Designing a minibinder against ribulose-phosphate 3-epimerase

This site on ribulose-phosphate 3-epimerase, from the Terrabacteria group, posed two chemical problems at once. Its exposed strands offered backbone groups in need of hydrogen-bond partners, while the neighbouring surface mixed hydrophobic side chains with acidic ones. All structures and effects on binding described here were predicted by computation, not measured.

The target sequence was: MLLCPSMMCADYGNLRSEVQALDAAGADVFHCDVMDGSFVPNIAMGLMDIKAVRSATNKPVDCHLMIEEPSRSVNLFLDAGVDLIYIHPESERYCVKTLAAIRDGGAKAGIAINPDTSIASVEELLNEVDYVMVMTVNPGFAGQAFIEF

The 92-residue starting binder was: MSEEEIAERNLDRAFDVIVEILRRLGFKLTDEDVEELRERLKEALREARRQGFDMVYIRIPWDELIEYLIKQNPDNVSLILRLSEEIKKKLQ

Predicted structure:
Amino acid sequence: MLLCPSMMCADYGNLRSEVQALDAAGADVFHCDVMDGSFVPNIAMGLMDIKAVRSATNKPVDCHLMIEEPSRSVNLFLDAGVDLIYIHPESERYCVKTLAAIRDGGAKAGIAINPDTSIASVEELLNEVDYVMVMTVNPGFAGQAFIEF
Amino acid sequence: MSEEEIAERNLDRAFDVIVEILRRLGFKLTDEDVEELRERLKEALREARRQGFDMVYIRIPWDELIEYLIKQNPDNVSLILRLSEEIKKKLQ
Repeated sequence: MLLCPSMMCADYGNLRSEVQALDAAGADVFHCDVMDGSFVPNIAMGLMDIKAVRSATNKPVDCHLMIEEPSRSVNLFLDAGVDLIYIHPESERYCVKTLAAIRDGGAKAGIAINPDTSIASVEELLNEVDYVMVMTVNPGFAGQAFIEF
Repeated sequence: MSEEEIAERNLDRAFDVIVEILRRLGFKLTDEDVEELRERLKEALREARRQGFDMVYIRIPWDELIEYLIKQNPDNVSLILRLSEEIKKKLQ
């Protein structure tokens, strides 16, 4: 089991020291939840936040894009130096190209699914992903854990 | 329904999605293997929640899982025809 703290819950007045403390405490991956206020009714983490996290640790940084039309901005996240990008199958019509662009940009590509996600909507995407992230609970604020097979 | 019960129900539903996808791809998954893995995931979820984690994600290294399953079932021609170019490279 990997320890993957969510940076959305960090103290943004002290983000660098929060990342360094979590790194020293044994965090395995630094998880960045990006929300645009359109795909989900919340707005969180921008590129400046992700760059701050990236600069504060050598450990993997991933991002979960809860945004409409991620194809419009995925290159900005690649340029920020993230190691893995998750998108939602529902977030745009032709996700296959976005997933391929993530991999071509040198990062791992993933899709995020929840219990309500249609199997048909994801089946054809699976050839273009390295990771599938399964959301098991509604979003919270406490630390997060990823279960890896 | 408690928060723990909701989380385990959501895990069950999400896991069922993954199992169905794997079966549609042609993998022969026994009910015993599926149930064993489901219970391992539930135990991990319970332990994470006991440690104070309210949100737990399951991360599946999909390419590695598919590669493993193909090696266990080398005669599945339909799976080979449906593989992405990246997975085919890993199988060489």

The binder laid its first helix across target Pro115, Ile119 and Leu126, and paired its strand with target Val132, Val134, Ala145 and Ile147. Each mutant carried substitutions in the binder and was compared with the baseline, the best design up to that point.

1. F15K with R59Q gave a predicted loss. In the binder, Phe15 of the first helix had only grazed target Phe149, while Arg59 on the strand had rested against target Tyr131 and Phe146. The mutant had no reliable binding geometry, and either substitution could have been responsible.

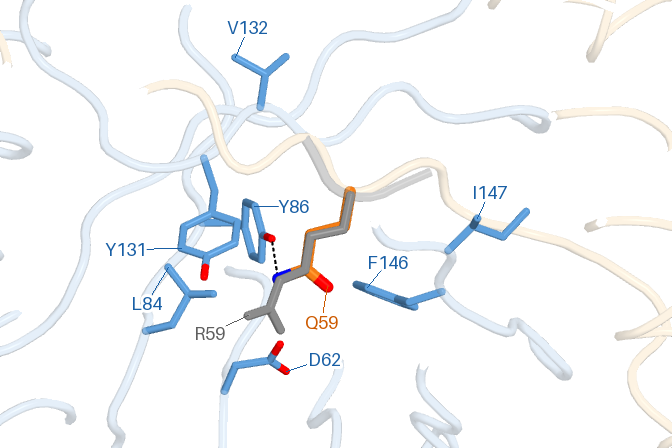
R59Q near target Tyr131 and Phe146, with the old side chain in gray, the new in orange and target residues in blue. These views use one predicted model apiece and draw its polar contacts as dashes; some don't hold up in repeat predictions, and the text doesn't count them.

2. I58V and R59K together were expected to hurt. These binder strand positions had made backbone hydrogen bonds to target Val134 and Ile147, respectively. Both changes were conservative and kept those backbone groups, yet no convincing complex emerged, for reasons the contacts did not reveal.

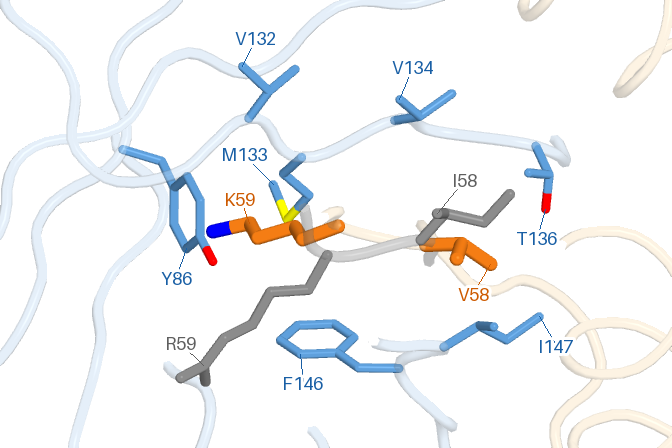
I58V and R59K overlaid on the baseline pose, near target Val134, Phe146 and Ile147.

3. L11V, I18F and I21R brought a predicted loss. Along the binder's first helix, the original residues had touched target Thr136, Val134 and the Ile119, Val122 and Leu126 patch, respectively. The mutant could not be placed confidently. Added bulk and a charge may have suited this largely hydrophobic surface poorly.

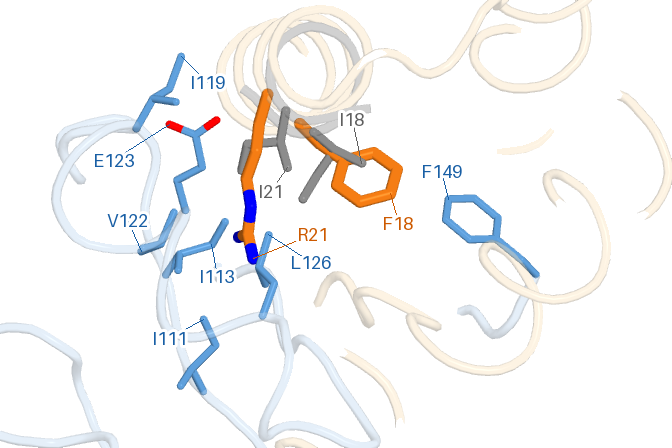
I18F and I21R overlaid on the baseline pose, near target Ile119, Val122 and Leu126.

4. F53L plus I60V was expected to hurt. Binder Phe53, in a loop, had contacted target Leu3 and Gln144, and binder Ile60 on the strand had contacted target Val132 and Phe149. Shrinking both may have loosened the packing, though the new pose was too uncertain to tell.

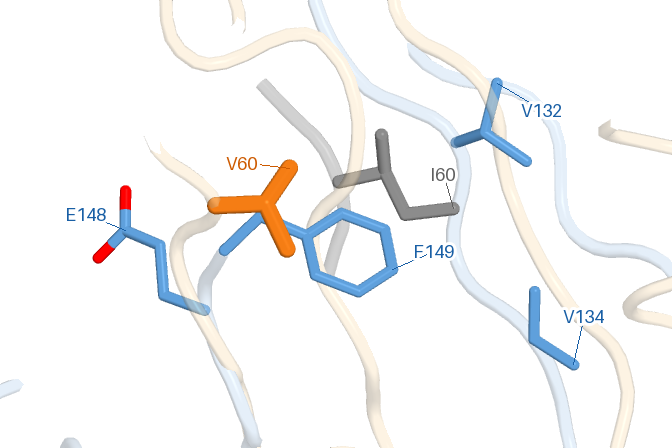
I60V overlaid on the baseline pose, near target Val132 and Phe149.

5. Y57R alone produced a predicted loss. The binder's strand tyrosine had sat among target His31, Met133, Met135, Gln144 and Phe146. No dependable pose remained, perhaps because a long, charged side chain was hard to accommodate beside the methionines.

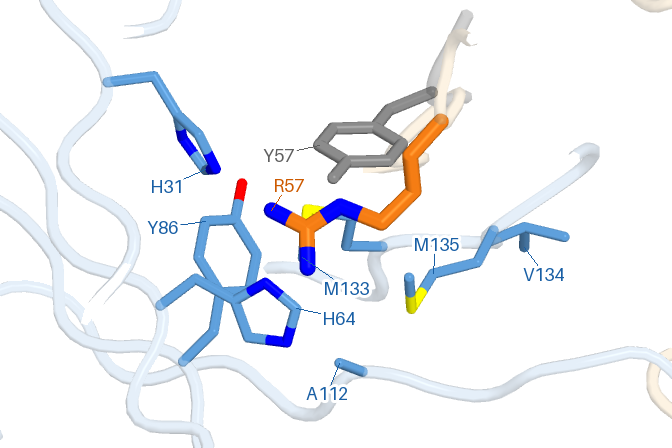
Y57R overlaid on the baseline pose, near target His31, Met133 and Met135.

6. R40K with V56Q yielded a predicted gain. Lys40, in the binder's second helix, reached target Phe149, whereas the arginine had had no stable partner. Binder Gln56, just before the strand, gave up valine's contact with target Ile147 but paired backbone to backbone with target Thr136. Either could have outweighed the lost salt bridge between binder Arg13 and target Asp116. This mutant became the baseline.

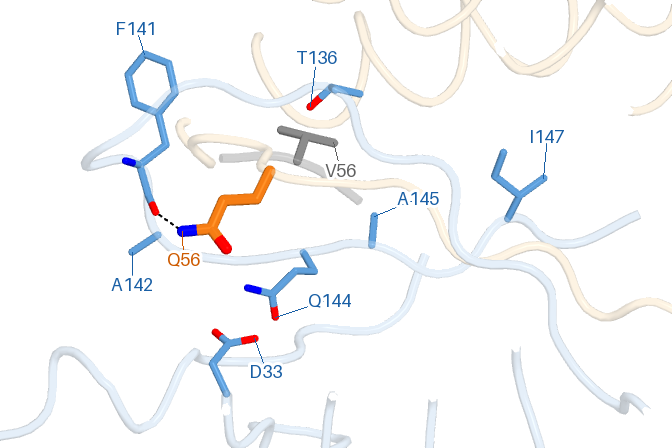
V56Q near target Thr136, Phe141 and Ile147.

7. E3Y and L41W were expected to hurt severely. Binder Glu3 had merely brushed target Asn138, but binder Leu41 in the second helix had packed against target Ile147. The mutant found no credible pose, possibly because tryptophan was too large for that space.

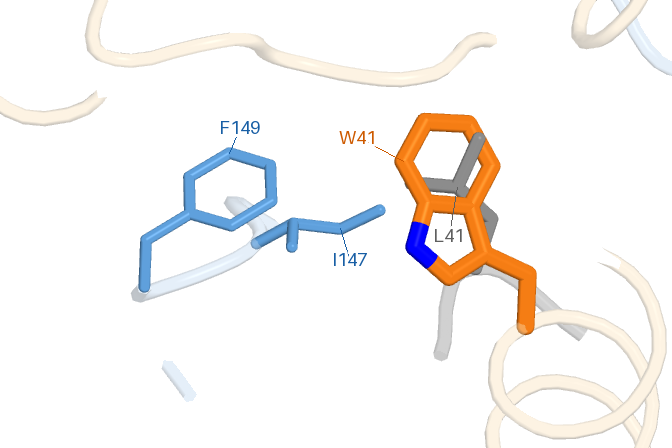
L41W overlaid on the baseline pose, near target Ile147 and Phe149.

8. L41Q, L65A and L91M caused a large predicted loss. Binder Leu41 had covered target Ile147, and binder Leu65 in the third helix had covered target Phe149; binder Leu91 had had no regular contact. Placement became uncertain, plausibly because the hydrophobic end of the target lost two nonpolar partners at once.

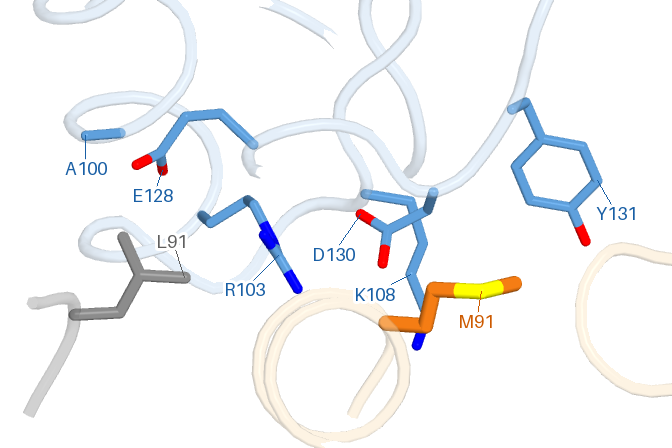
L91M overlaid on the baseline pose, near target Arg103, Glu128 and Asp130.

9. Y57G by itself gave a predicted gain. The ring's contacts with target His31, Met133, Met135 and Gln144 disappeared, the binder shifted, and its Gly57 paired with the backbone of target Ile147. Binder Ala14 and Val17 also reached target Val134. Since arginine had fared badly here, removing bulk probably let the chains settle together more easily. The glycine was carried forward.

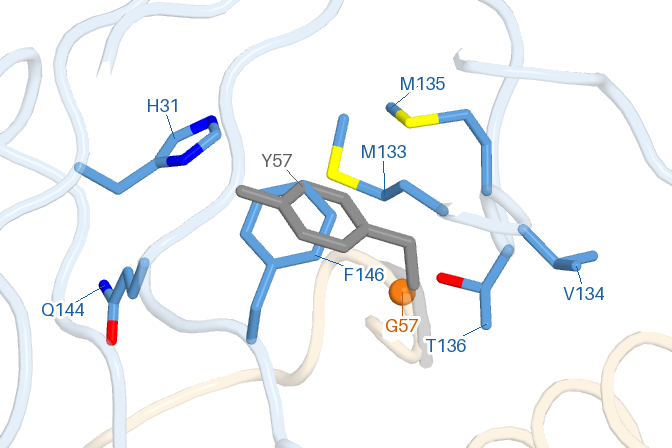
Y57G near target His31, Met133, Met135 and Gln144.

10. I18V together with I21A was expected to help. In the binder's first helix, Val18 only skimmed target Val134, which the isoleucine had packed against, and Ala21 traded target Ile119 for Val122 and Glu123. Binder Asn10 regained a hydrogen bond to the backbone of target Thr136. Smaller side chains may have seated the helix better, consistent with mutant 3. Both substitutions joined the baseline.

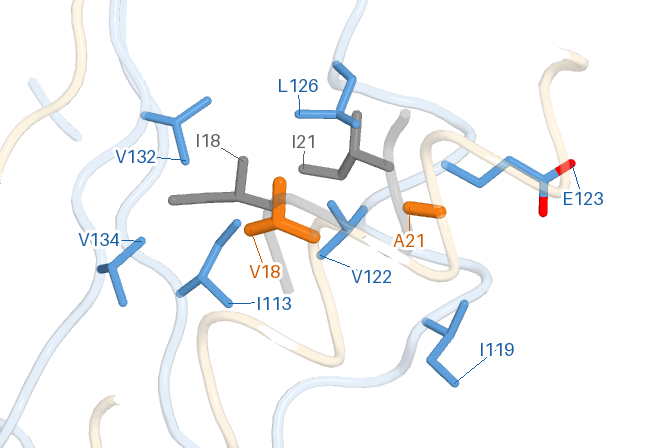
I18V and I21A, with the old binder overlaid on the new pose, near target Val122, Glu123 and Val134.

11. Q56F and I58F led to a predicted loss. Binder Phe56 kept the backbone bonds to target Thr136 and Ala145 but lacked glutamine's hydrogen bond to the backbone of target Phe141. Binder Phe58 added contact with target Ile147, while neighbouring Arg59 came away from target Tyr86 and Met133. The rings may have crowded the strand, or the polar bond may have mattered.

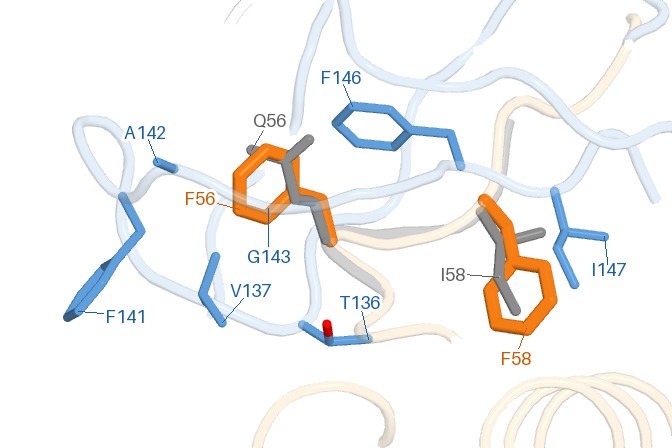
Q56F and I58F near target Thr136, Phe141 and Ile147.

12. D54P with I87W delivered a predicted gain. Pro54 in the binder loop replaced a backbone hydrogen bond to target Gln144 with packing, and Trp87 in the last helix lost isoleucine's contacts with target Asn127 and Glu128. Binder Glu86 gained a salt bridge to target Arg103, but acidic residues also drew together across the interface. Proline might have stiffened the loop, although the contacts offered no clear explanation. The pair was retained.

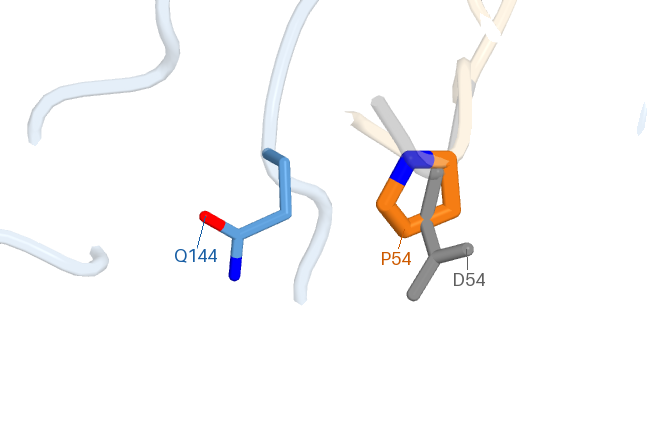
D54P beside target Gln144.

13. L25I and L83A left predicted binding essentially unchanged. Ile25 in the binder's first helix touched target Glu123 and Leu126 just as leucine had. Binder Ala83, in the fourth helix, lost a backbone hydrogen bond to target Asn127, while binder Arg24 gained a salt bridge to target Glu123. The baseline stayed as it was.

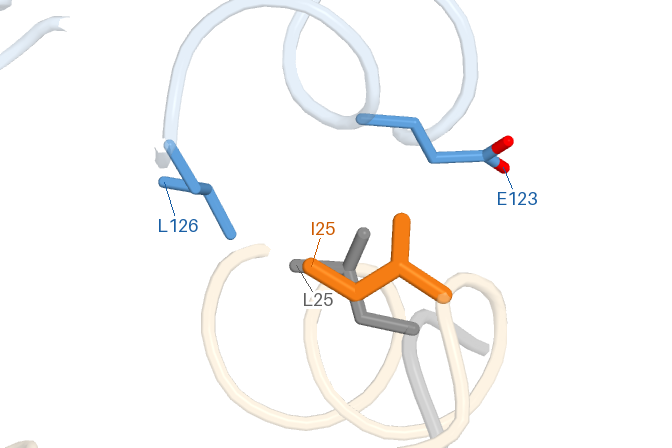
L25I near target Glu123 and Leu126.

14. A44V and I60Q incurred a large predicted loss. Binder Ala44, in the second helix, had lain against target Ile147, and binder Ile60 had touched target Val134 and Phe149 while pairing with Val132. The binder moved, those contacts vanished, and both new residues ended up near target Met1. A polar amide probably fitted this hydrophobic strand position badly, though the bulkier valine could have contributed.

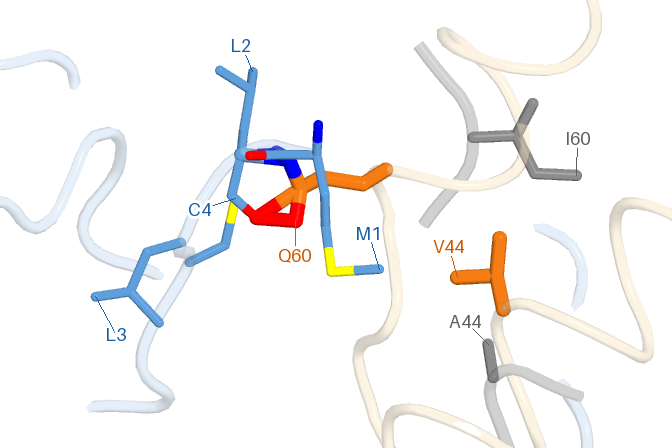
A44V and I60Q, with the old binder overlaid on the new pose, near target Met1 and Leu3.

15. A14G, E20Q and L41R were expected to hurt substantially. In the binder's first helix, Gly14 lost most of alanine's packing against target Ile113, Pro115 and Val134, whereas Gln20 kept its contact with target Ile119. Binder Arg41 no longer reached target Phe149. Every replacement of Leu41 so far had accompanied a large predicted loss, suggesting a need for a medium-sized hydrophobe, although none was tested alone.

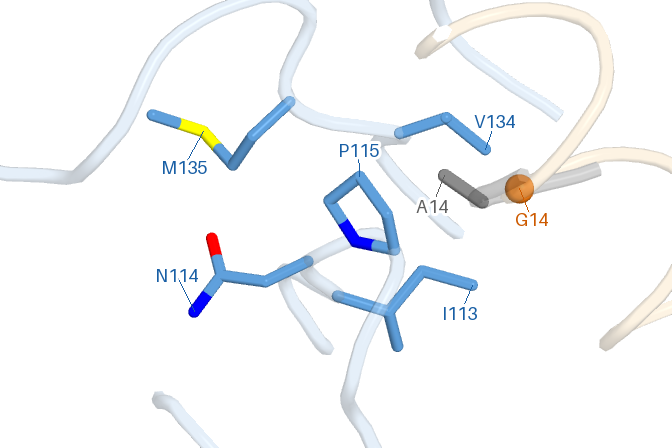
A14G near target Ile113, Pro115 and Val134.

16. R59N, L65F and K90R produced a predicted gain. Binder Asn59 surrendered salt bridges to target Asp62 and Glu148 but hydrogen-bonded to target Tyr86, and its backbone pairing moved from target Ile147 and Phe149 to Ala145 and Ile147. Binder Phe65 met target Phe149, which leucine had ceased to touch steadily. Binder Arg90, unlike the unengaged lysine, hydrogen-bonded to target Asn127 and the Val129 backbone, despite approaching the positive target Arg103. Any of these could have helped, and all three were kept.

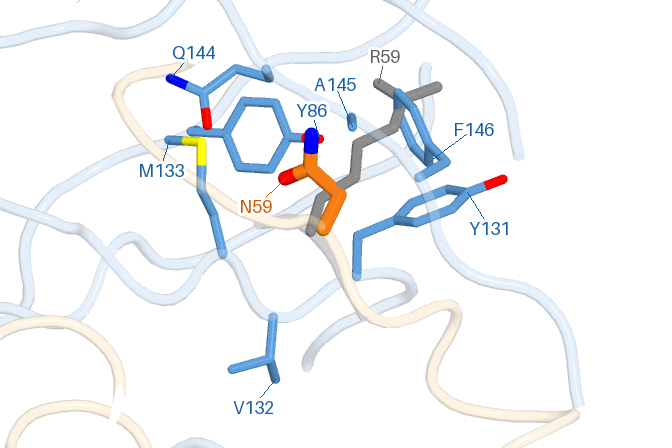
R59N near target Tyr86, Met133 and Phe146.

17. I60L plus L83F was expected to hurt. Binder Leu60 added contacts with target Val134 and Ile147, and binder Phe83 reached target Asn127. However, binder Pro61 lost target Ile147 and Phe149, and binder Ala14 lost target Val134. Isoleucine's particular shape may have suited the strand, as valine and glutamine had also appeared only in mutants with predicted losses.

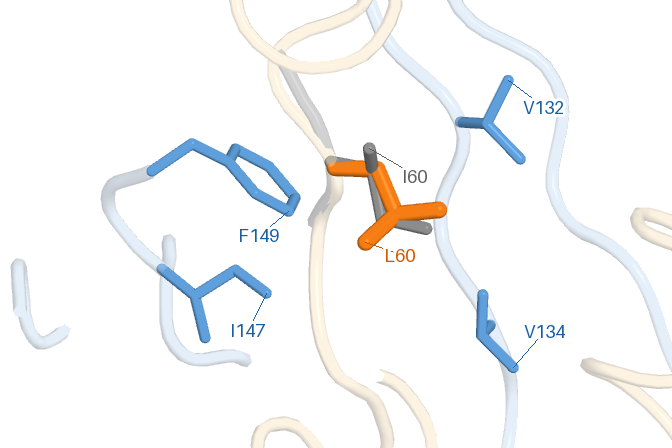
I60L near target Val132, Val134, Ile147 and Phe149.

Mutant 16 was the best design overall, with a confidently modelled interface and a large predicted gain over the start. It carried R40K, V56Q, Y57G, I18V, I21A, D54P, I87W, R59N, L65F and K90R.

Its sequence was: MSEEEIAERNLDRAFDVVVEALRRLGFKLTDEDVEELREKLKEALREARRQGFPMQGINIPWDEFIEYLIKQNPDNVSLILRLSEEWKKRLQ

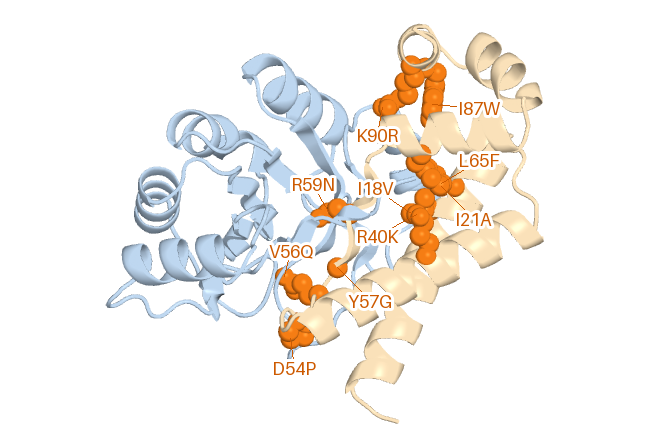
The final complex, with the target in pale blue, the binder in pale orange and side chains that differ from the start as orange spheres.

The predictions favored a binder whose residues 56 to 60 paired with target backbone on both sides, at Val132, Val134 and Thr136 and at Gly143, Ala145 and Ile147. The preferred side chains were glycine at 57, isoleucine at 58 and 60, and amides at 56 and 59, which reached target Asp33 and Tyr86. Only the glycine's benefit was shown in isolation.

Around that strand, the models favored small nonpolar binder residues at 14, 18 and 21 along the target's hydrophobic patch, leucine at 41 against target Val134 and Ile147, phenylalanine at 65 against target Phe149, and a hydrogen-bond donor at 90 near target Asn127. They argued against arginine at 57 and, less directly, against aromatic rings at 18, 56 and 58, a polar residue at 60, and bulky, polar or charged replacements at 41.